Nanobody substitutions against a DUF6894 family protein

The nanobody covers one face of a helix in its target, a DUF6894 family protein from Nitrobacteraceae, together with a strand and the loops beside it. This surface mixes hydrophobic side chains with basic residues on the helix and acidic ones in a loop. Every structure and every change in binding described here is a computed prediction, with no measurement to confirm it.

Target sequence: MTRYFFPLLGGIRLSDDSGIDLPNRGAAIEHAARIARGVAKGTPNYAGPSRFVVVINESGEEVFRAPVQHRN

Starting nanobody: QVQLQESGGGSVQAGGSLRLSCVASGSVSGIILMDWYRQAPGKQRELVAGISSAGDTAYGDFVKGRFTISRDNAKNTVYLQMDSLKPEDTAVYYCAAETFSLRRGLSTYWGHGTQVTVSS

Predicted complex (target, then binder):
Amino acid sequence: MTRYFFPLLGGIRLSDDSGIDLPNRGAAIEHAARIARGVAKGTPNYAGPSRFVVVINESGEEVFRAPVQHRN
Amino acid sequence: QVQLQESGGGSVQAGGSLRLSCVASGSVSGIILMDWYRQAPGKQRELVAGISSAGDTAYGDFVKGRFTISRDNAKNTVYLQMDSLKPEDTAVYYCAAETFSLRRGLSTYWGHGTQVTVSS
């Protein structure tokens, strides 16, 4: 289990102060994709080509980013 | 400011079924994910099932079609139907919610957990 953080980029930077413990990088990537789809649905004005959910590991490294875009 | 209340845990024999419920209250309009995690003694917490505000579902590999997550939006409640239970499903099951707002970004809230015990 490693803690991952999911800040959002592209407008005002929005932090993720709590993070969540996940077993591996693959799980964190899937979690980020689920967040991105949820944000796009619930806050459509935030969605756009320059908006991302970023995956940050405990070392502060970016390991992935998921675009905040509508599917289809 | 989200509060989560789990219920429906208990003891059953192998092959049995349980239905867990998680009711969210407080600032629920910001919830984008509602998930079930479990943790057995000496093991790491693991995702059991999750459902997004968009209706997308996810399941841990160990579920293998035995559990189903669903949501009642009018009640701000998610359910975990657990069928074909095995002794290895014995764990504390936790409800978690991810919230998003333009003011605060992401936050994670946890329930207190409900015990599921499956005896052989």
């Amino acid at each position: 289990m490693t803690r991952y953080f999911f800040p959002l980029l592209g407008g005002i930077r929005l932090s993720d102060d709590s993070g969540i413990d996940l077993p591996n990088r693959g799980a964190a990537i899937e979690h980020a994709a689920r967040i991105a789809r949820g944000v796009a649905k619930g806050t459509p004005n935030y969605a756009g080509p320059s908006r991302f959910v970023v995956v940050i590991n405990e070392s502060g490294e970016e390991v992935f980013r998921a675009p905040v875009q509508h599917r289809n | 400011q989200v509060q989560l209340q789990e219920s429906g845990g208990g003891s059953v024999q192998a092959g049995g079924s349980l239905r867990l419920s998680c009711v969210a209250s407080g600032s629920v309009s910001g919830i984008i994910l509602m998930d079930w995690y479990r943790q057995a003694p000496g093991k790491q917490r693991e995702l059991v099932a999750g459902i997004s505000s968009a209706g997308d579902t996810a399941y841990g590999d160990f579920v293998k079609g035995r559990f189903t997550i669903s949501r009642d939006n009018a009640k701000n409640t998610v359910y975990l139907q657990m069928d074909s239970l095995k002794p290895e499903d014995t764990a504390v099951y936790y409800c978690a919610a991810e919230t998003f707002s333009l003011r605060r970004g992401l936050s994670t809230y946890w329930g207190h957990g409900t015990q599921v015990t499956v005896s052989s």

Residues are numbered sequentially along each chain, without an antibody numbering scheme. Each variant is made from the parent sequence, meaning the best design so far, and is compared with it.

1. Q: What do L33M and D35E in CDR1 do together with S101A in CDR3? A: Predicted affinity falls, and the parent sequence stays. Binder D35 forms a salt bridge with target R34, whereas the longer glutamate only grazes target H31. Methionine extends the packing at position 33 from target R34 to H31 and I35, and position 101 hardly meets the target either way. Binder R45 gains a salt bridge to target D21 but nears the like-charged target R3. The lost bridge to R34 is a plausible cost, though the substitutions cannot be separated.

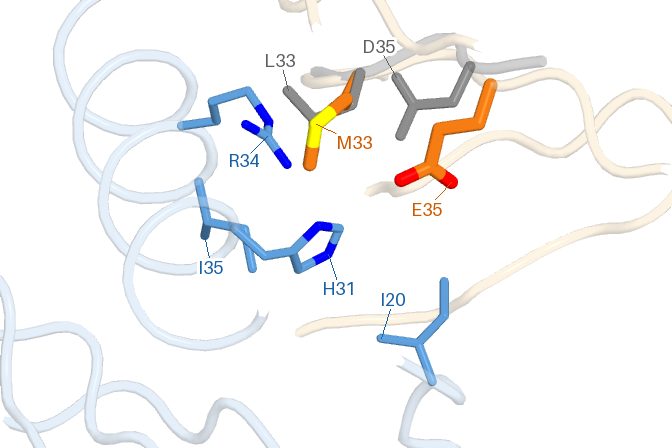
L33M and D35E, with old side chains in gray, new ones in orange, and target I20, H31, R34 and I35 in blue. Here and below, any dashes link polar atoms that lie close in one sampled model; the description keeps to bonds found in a majority of the models.

2. Q: How does A54P in CDR2 fare? A: It ranks about level with the parent sequence and is not adopted. Alanine rests against target K41, and proline keeps that contact while adding target G38. The rigid ring seems to be accommodated without any clear benefit.

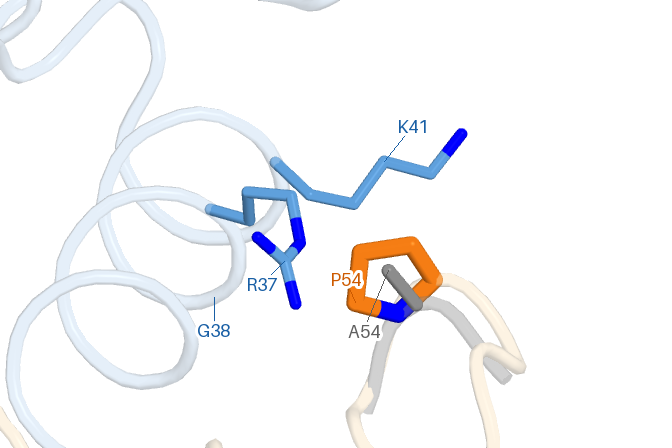
A54P beside target R37, G38 and K41.

3. Q: What happens when CDR3 receives F100Y, L102M and L106Y? A: The variant underperforms in silico and is set aside. In the parent sequence, F100 lies against target L8, L14, V39 and T43, L102 against target T43 and Y46, and L106 against target F6, L8, D16 and I35. The variant cannot be placed reliably, so its contacts are unknown. Added hydroxyls or bulk may fit this largely nonpolar surface poorly, but no single substitution can be blamed.

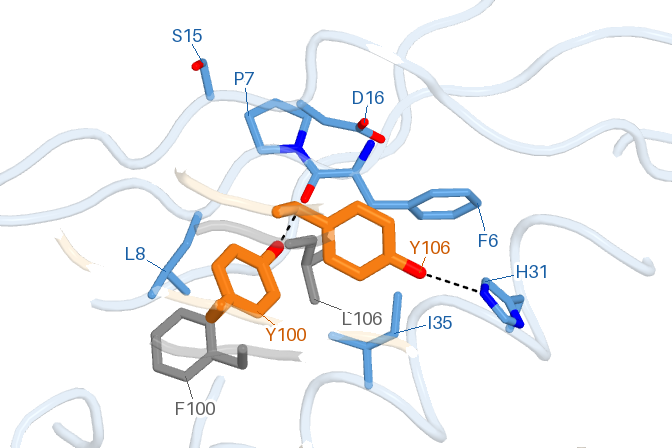
F100Y and L106Y among target residues including F6, L8, D16 and I35.

4. Q: What is the effect of A54Q in CDR2? A: Predicted affinity is essentially unchanged, so alanine stays. Glutamine leans on target K41 just as alanine does and adds no hydrogen bond. With proline also neutral, this position appears tolerant of quite different side chains.

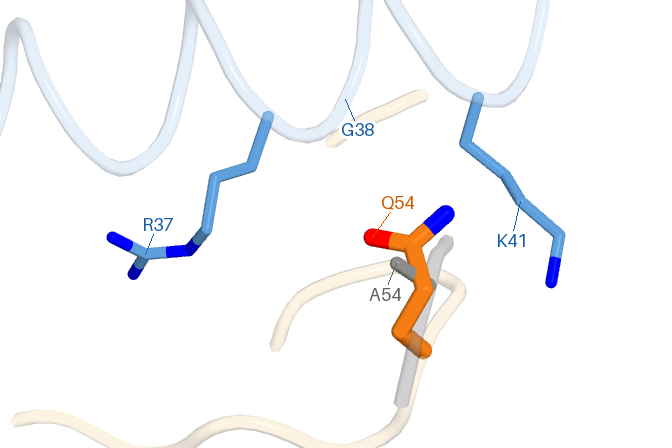
A54Q with target R37, G38 and K41.

5. Q: How does I32W in CDR1 compare? A: It ranks far lower and is dropped. Binder I32 sits against I35 and G38 on the target helix, and the tryptophan variant has no dependable modelled position. Glycine lets a partner come very close to a helix, and a bulky indole probably obstructs that approach.

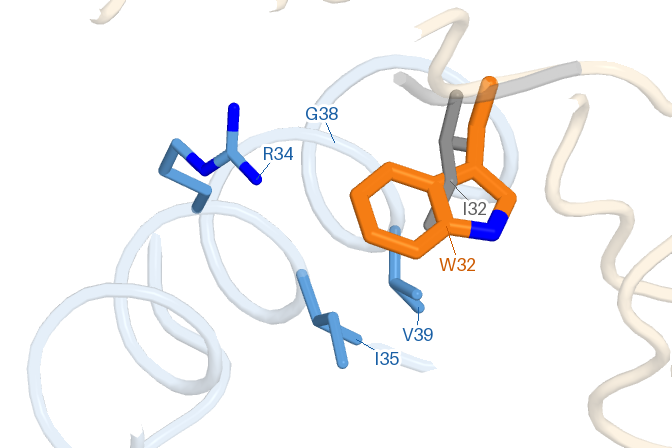
I32W near target R34, I35, G38 and V39.

6. Q: What comes of combining I32E and D35W in CDR1 with A54S in CDR2? A: Predicted affinity is much lower, and none of the three is kept. The original residues supply packing against target I35 and G38, a salt bridge to target R34, and contact with target K41, respectively. No trustworthy arrangement emerges for the variant. A charge facing nonpolar surface and the removal of the salt bridge could each contribute.

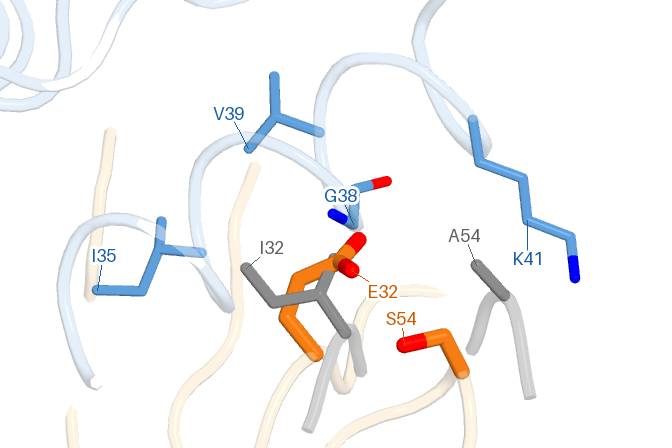
I32E and A54S with target I35, G38, V39 and K41.

7. Q: What does D35W do alone? A: It comes out far behind in the prediction, so aspartate stays. Tryptophan cannot replace the salt bridge with target R34, and the modelled complex becomes uncertain. This substitution alone could account for variant 6. Since glutamate also loses the bridge in variant 1, the site seems to favor a side chain that is both short and acidic.

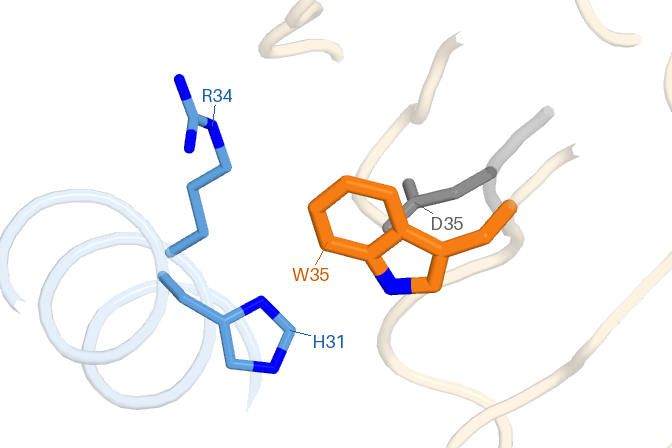
D35W beside target H31 and R34.

8. Q: How does L33V in CDR1 fare? A: Predicted affinity falls sharply, and leucine is retained. Binder L33 lies against target R34, while the valine variant finds no reliable placement. Valine is also hydrophobic, but it is shorter and branches nearer the backbone, so it may fail to reach the helix or may alter the shape of CDR1.

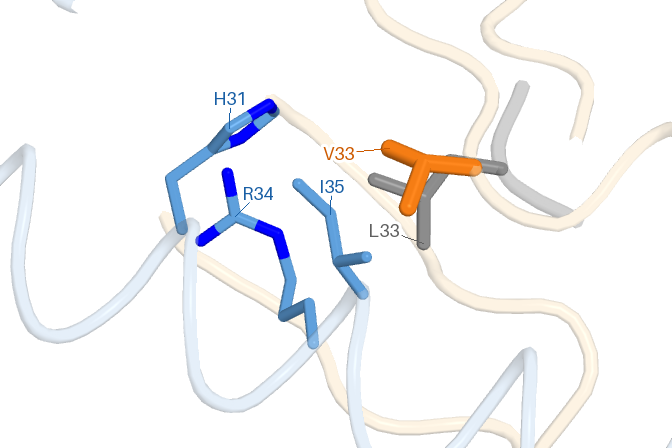
L33V with target H31, R34 and I35.

9. Q: What follows from L102K in CDR3? A: The variant underperforms by a wide margin in silico and is discarded. Leucine nestles against T43 and Y46 in the loop after the target helix. Where lysine would sit is unresolved, but covering that uncharged patch would probably strip water from its charge without offering it an acidic partner.

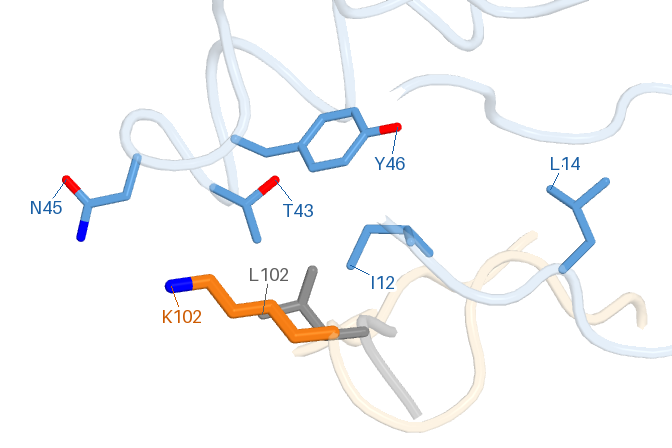
L102K near target I12, L14, T43, N45 and Y46.

10. Q: What follows from L106K in CDR3? A: Predicted affinity rises, and this variant becomes the parent sequence. Leucine contacts target F6, L8, D16 and I35. Lysine keeps all but L8 and adds a salt bridge to target D16 and a hydrogen bond between its backbone and that of target S15. Binder L33 also picks up target I35. Lysine seems suited to this border between nonpolar and acidic surface, where its carbon chain can pack while its tip pairs with a carboxylate.

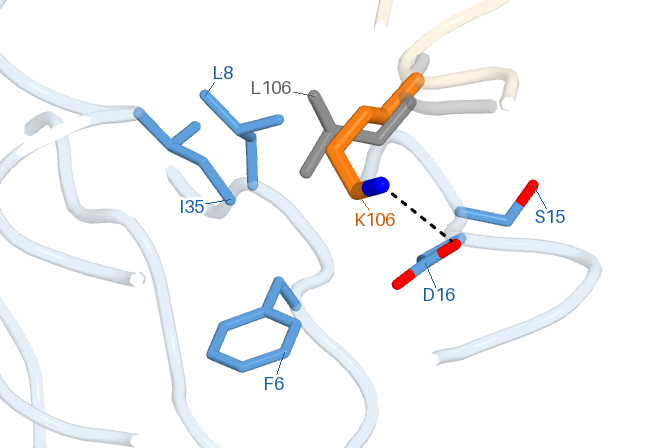
L106K among target F6, L8, S15, D16 and I35.

11. Q: What is the effect of D56Q in CDR2? A: The variant ranks much lower, so aspartate remains. Binder D56 lies against target R37 and forms a salt bridge with it. The variant's binding geometry is uncertain, but a neutral amide cannot supply that charge pairing, which is the likely loss.

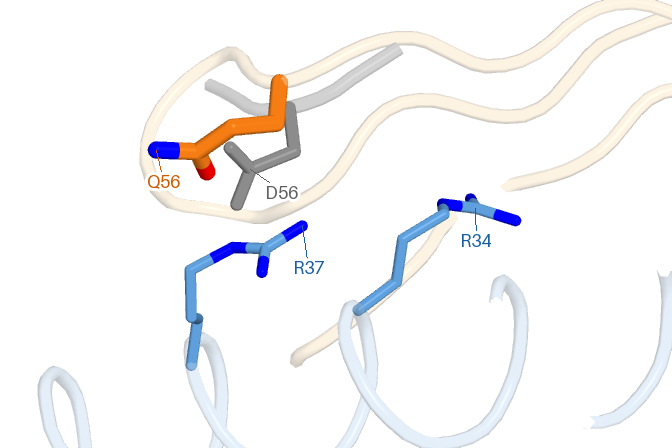
D56Q laid onto the earlier design's pose, with target R34 and R37.

12. Q: How does I32V in CDR1 compare? A: It comes out ahead in the prediction and joins L106K in the parent sequence. Isoleucine touches target I35 and G38, whereas valine touches target G38 and V39. Binder S53 also gains a hydrogen bond to the backbone of target G38. Removing one carbon may let the binder settle closer to the helix, which would agree with the poor predicted result for tryptophan here.

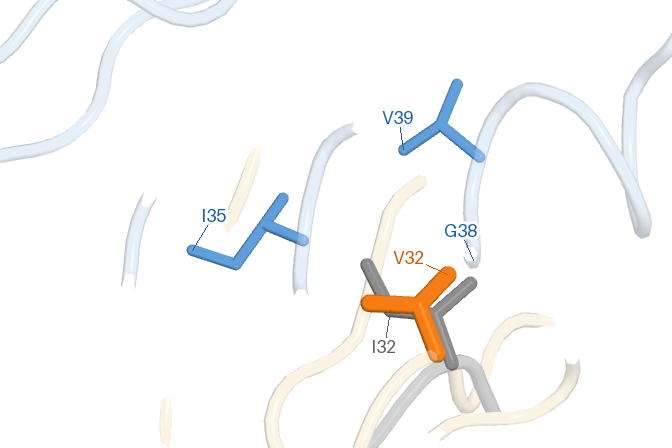
I32V beside target I35, G38 and V39.

13. Q: What happens with S107K in CDR3? A: Predicted affinity is far lower, and the parent sequence stands. Serine hydrogen-bonds to target D17, while lysine finds no lasting partner. Two backbone hydrogen bonds also disappear, from binder K106 to target D17 and from binder T108 to target S18. In this sequence context, the substitution appears to loosen the pairing of CDR3 with the target loop, despite bringing a positive charge toward acidic residues.

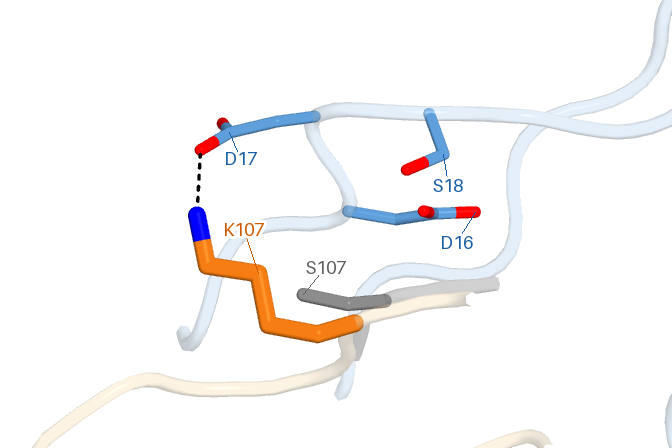
S107K with target D16, D17 and S18.

14. Q: How does G105E in CDR3 fare? A: It ranks far lower and is not kept. Glycine only brushes target L14 and S15. Glutamate adds a hydrogen bond to target S15, and binder L102 gains contact with target I12, but the new carboxylate presses close to target D17. Repulsion between the two acids probably outweighs the added contacts, and losing glycine's flexibility may matter too.

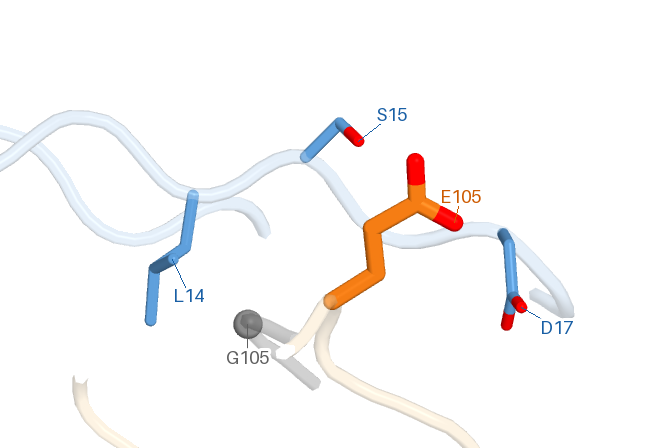
G105E near target L14, S15 and D17.

15. Q: What does E98Y in CDR3 do? A: Predicted affinity holds about steady, and the parent sequence is unchanged. Glutamate touches and hydrogen-bonds to target H31, whereas tyrosine lies against target I35. Binder V32 also gains target I35, and binder S52 and D56 gain target R34. Meanwhile, binder K106 loses its contact with target F6 and its backbone hydrogen bonds to target S15 and D17. Gains on the helix seem to offset losses along the loops.

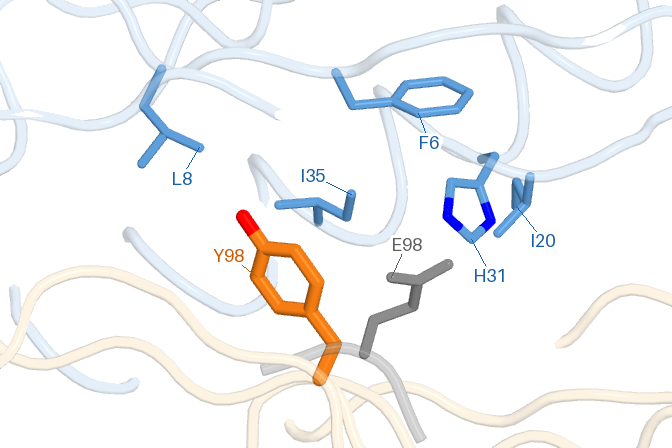
E98Y among target F6, L8, I20, H31 and I35.

16. Q: What is the effect of K106M in CDR3? A: The variant comes out behind in the prediction, so lysine stays. Methionine keeps the packing against target F6, D16 and I35 and the backbone bond to target S15, and it adds target L8. Binder L33 also reaches target H31. However, the salt bridge to target D16 goes, as do the hydrogen bonds from binder positions 106 and 107 to target D17. With leucine also ranking below lysine, charge appears to be worth more here than extra nonpolar contact.

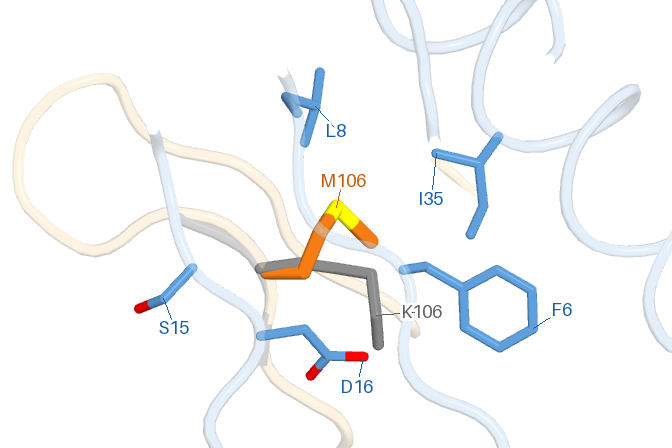
K106M with target F6, L8, S15, D16 and I35.

17. Q: What comes of S53N in CDR2 combined with E98L and S107K in CDR3? A: The variant outperforms the parent sequence in silico, and all three substitutions are carried forward. Asparagine keeps serine's hydrogen bond to the backbone of target G38 and adds packing there. Leucine trades glutamate's contacts with target H31 for nonpolar contact with target I35. Lysine gives up serine's bond to target D17 and only skims target D16. Elsewhere, binder V32 gains target I35, binder D56 gains target R34, and binder K106 forms a salt bridge with target D17 while losing its backbone bond to target S15. Binder Q44 and F100 lose target M1 and L14, respectively. Fuller packing along the helix may explain the gain, but no substitution can be credited individually. S107K alone ranks far lower, so its effect seems to depend on its companions in a way the contacts do not fully explain.

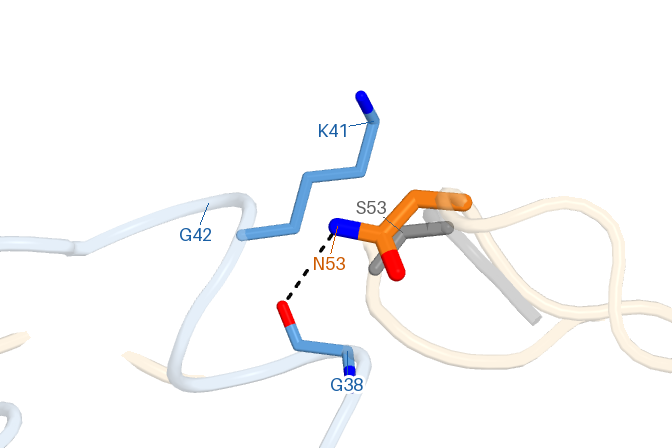
S53N beside target G38, K41 and G42.

18. Q: How does L33P in CDR1 compare? A: Predicted affinity falls steeply, and leucine stays. In the parent sequence, L33 rests against target R34 and I35, but the proline variant yields no dependable complex. Like valine, proline lacks leucine's reach. It also removes a backbone hydrogen-bond donor and may distort the binder locally.

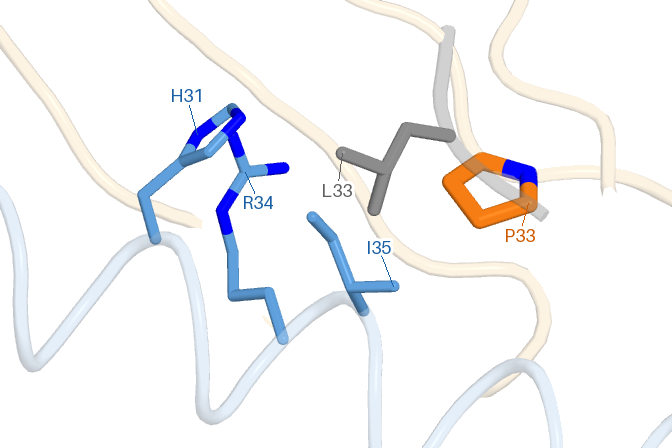
L33P laid onto the earlier design's pose, with target H31, R34 and I35.

19. Q: What happens with G50K in CDR2? A: The variant comes out far behind in the prediction and is set aside. Glycine makes only glancing contact with target R34, and the lysine variant cannot be positioned with confidence. A long, positive side chain would probably crowd and repel that arginine, the salt-bridge partner of binder D35.

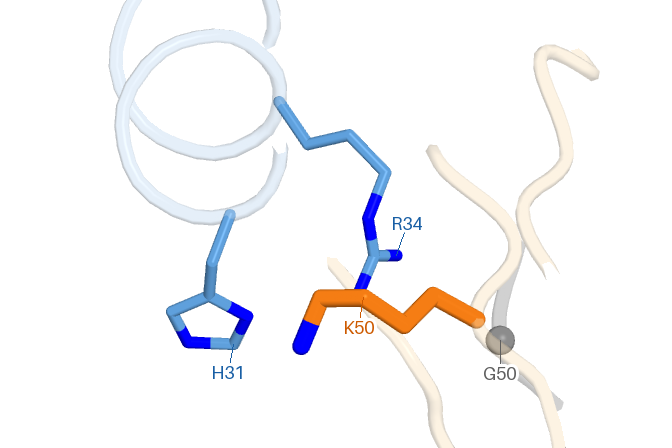
G50K laid onto the earlier design's pose, with target H31 and R34.

The best design overall is variant 17, which carries I32V, S53N, E98L, L106K and S107K. Its predicted affinity is far higher than that of the starting nanobody, and its interface is modelled with confidence.

Final nanobody: QVQLQESGGGSVQAGGSLRLSCVASGSVSGIVLMDWYRQAPGKQRELVAGISNAGDTAYGDFVKGRFTISRDNAKNTVYLQMDSLKPEDTAVYYCAALTFSLRRGKKTYWGHGTQVTVSS

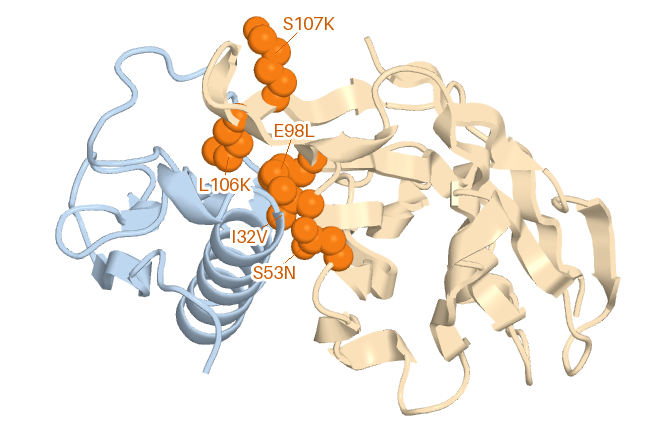
The whole final complex, with the target in pale blue, the binder in pale orange, and side chains that differ from the start as orange spheres.

What does this target want from a binder? Along the helix, the predictions favor acidic partners for the arginines, with binder D35 pairing with target R34 and binder D56 with target R37. They also favor closely sized aliphatic side chains: valine at binder position 32 against target I35, G38 and V39, and leucine at 33 against target R34 and I35. Binder N53 and L98 add to this surface, although their support comes only from a combined variant that includes K107. Binder position 54 appears permissive.

Over the target loops, the predictions favor keeping hydrophobic residues in CDR3, with binder F100 against target L8, I12, V39, T43 and Y46, and binder L102 against the last two. At binder position 106 they favor lysine near the acidic target D16 and D17. In the final model it pairs with D17 and hydrogen-bonds to the backbone of target F6. The binder's framework residues Y37 and L47 cover target I20 and L22, though no variant tests them.

The predictions argue against bulky rings at binder positions 32 and 35, shorter side chains at 33, and the loss of either aspartate. They likewise disfavor lysine at 102, lysine at 107 as a lone substitution, and charges placed beside like charges on the target, such as lysine at 50 near target R34 or glutamate at 105 near target D17.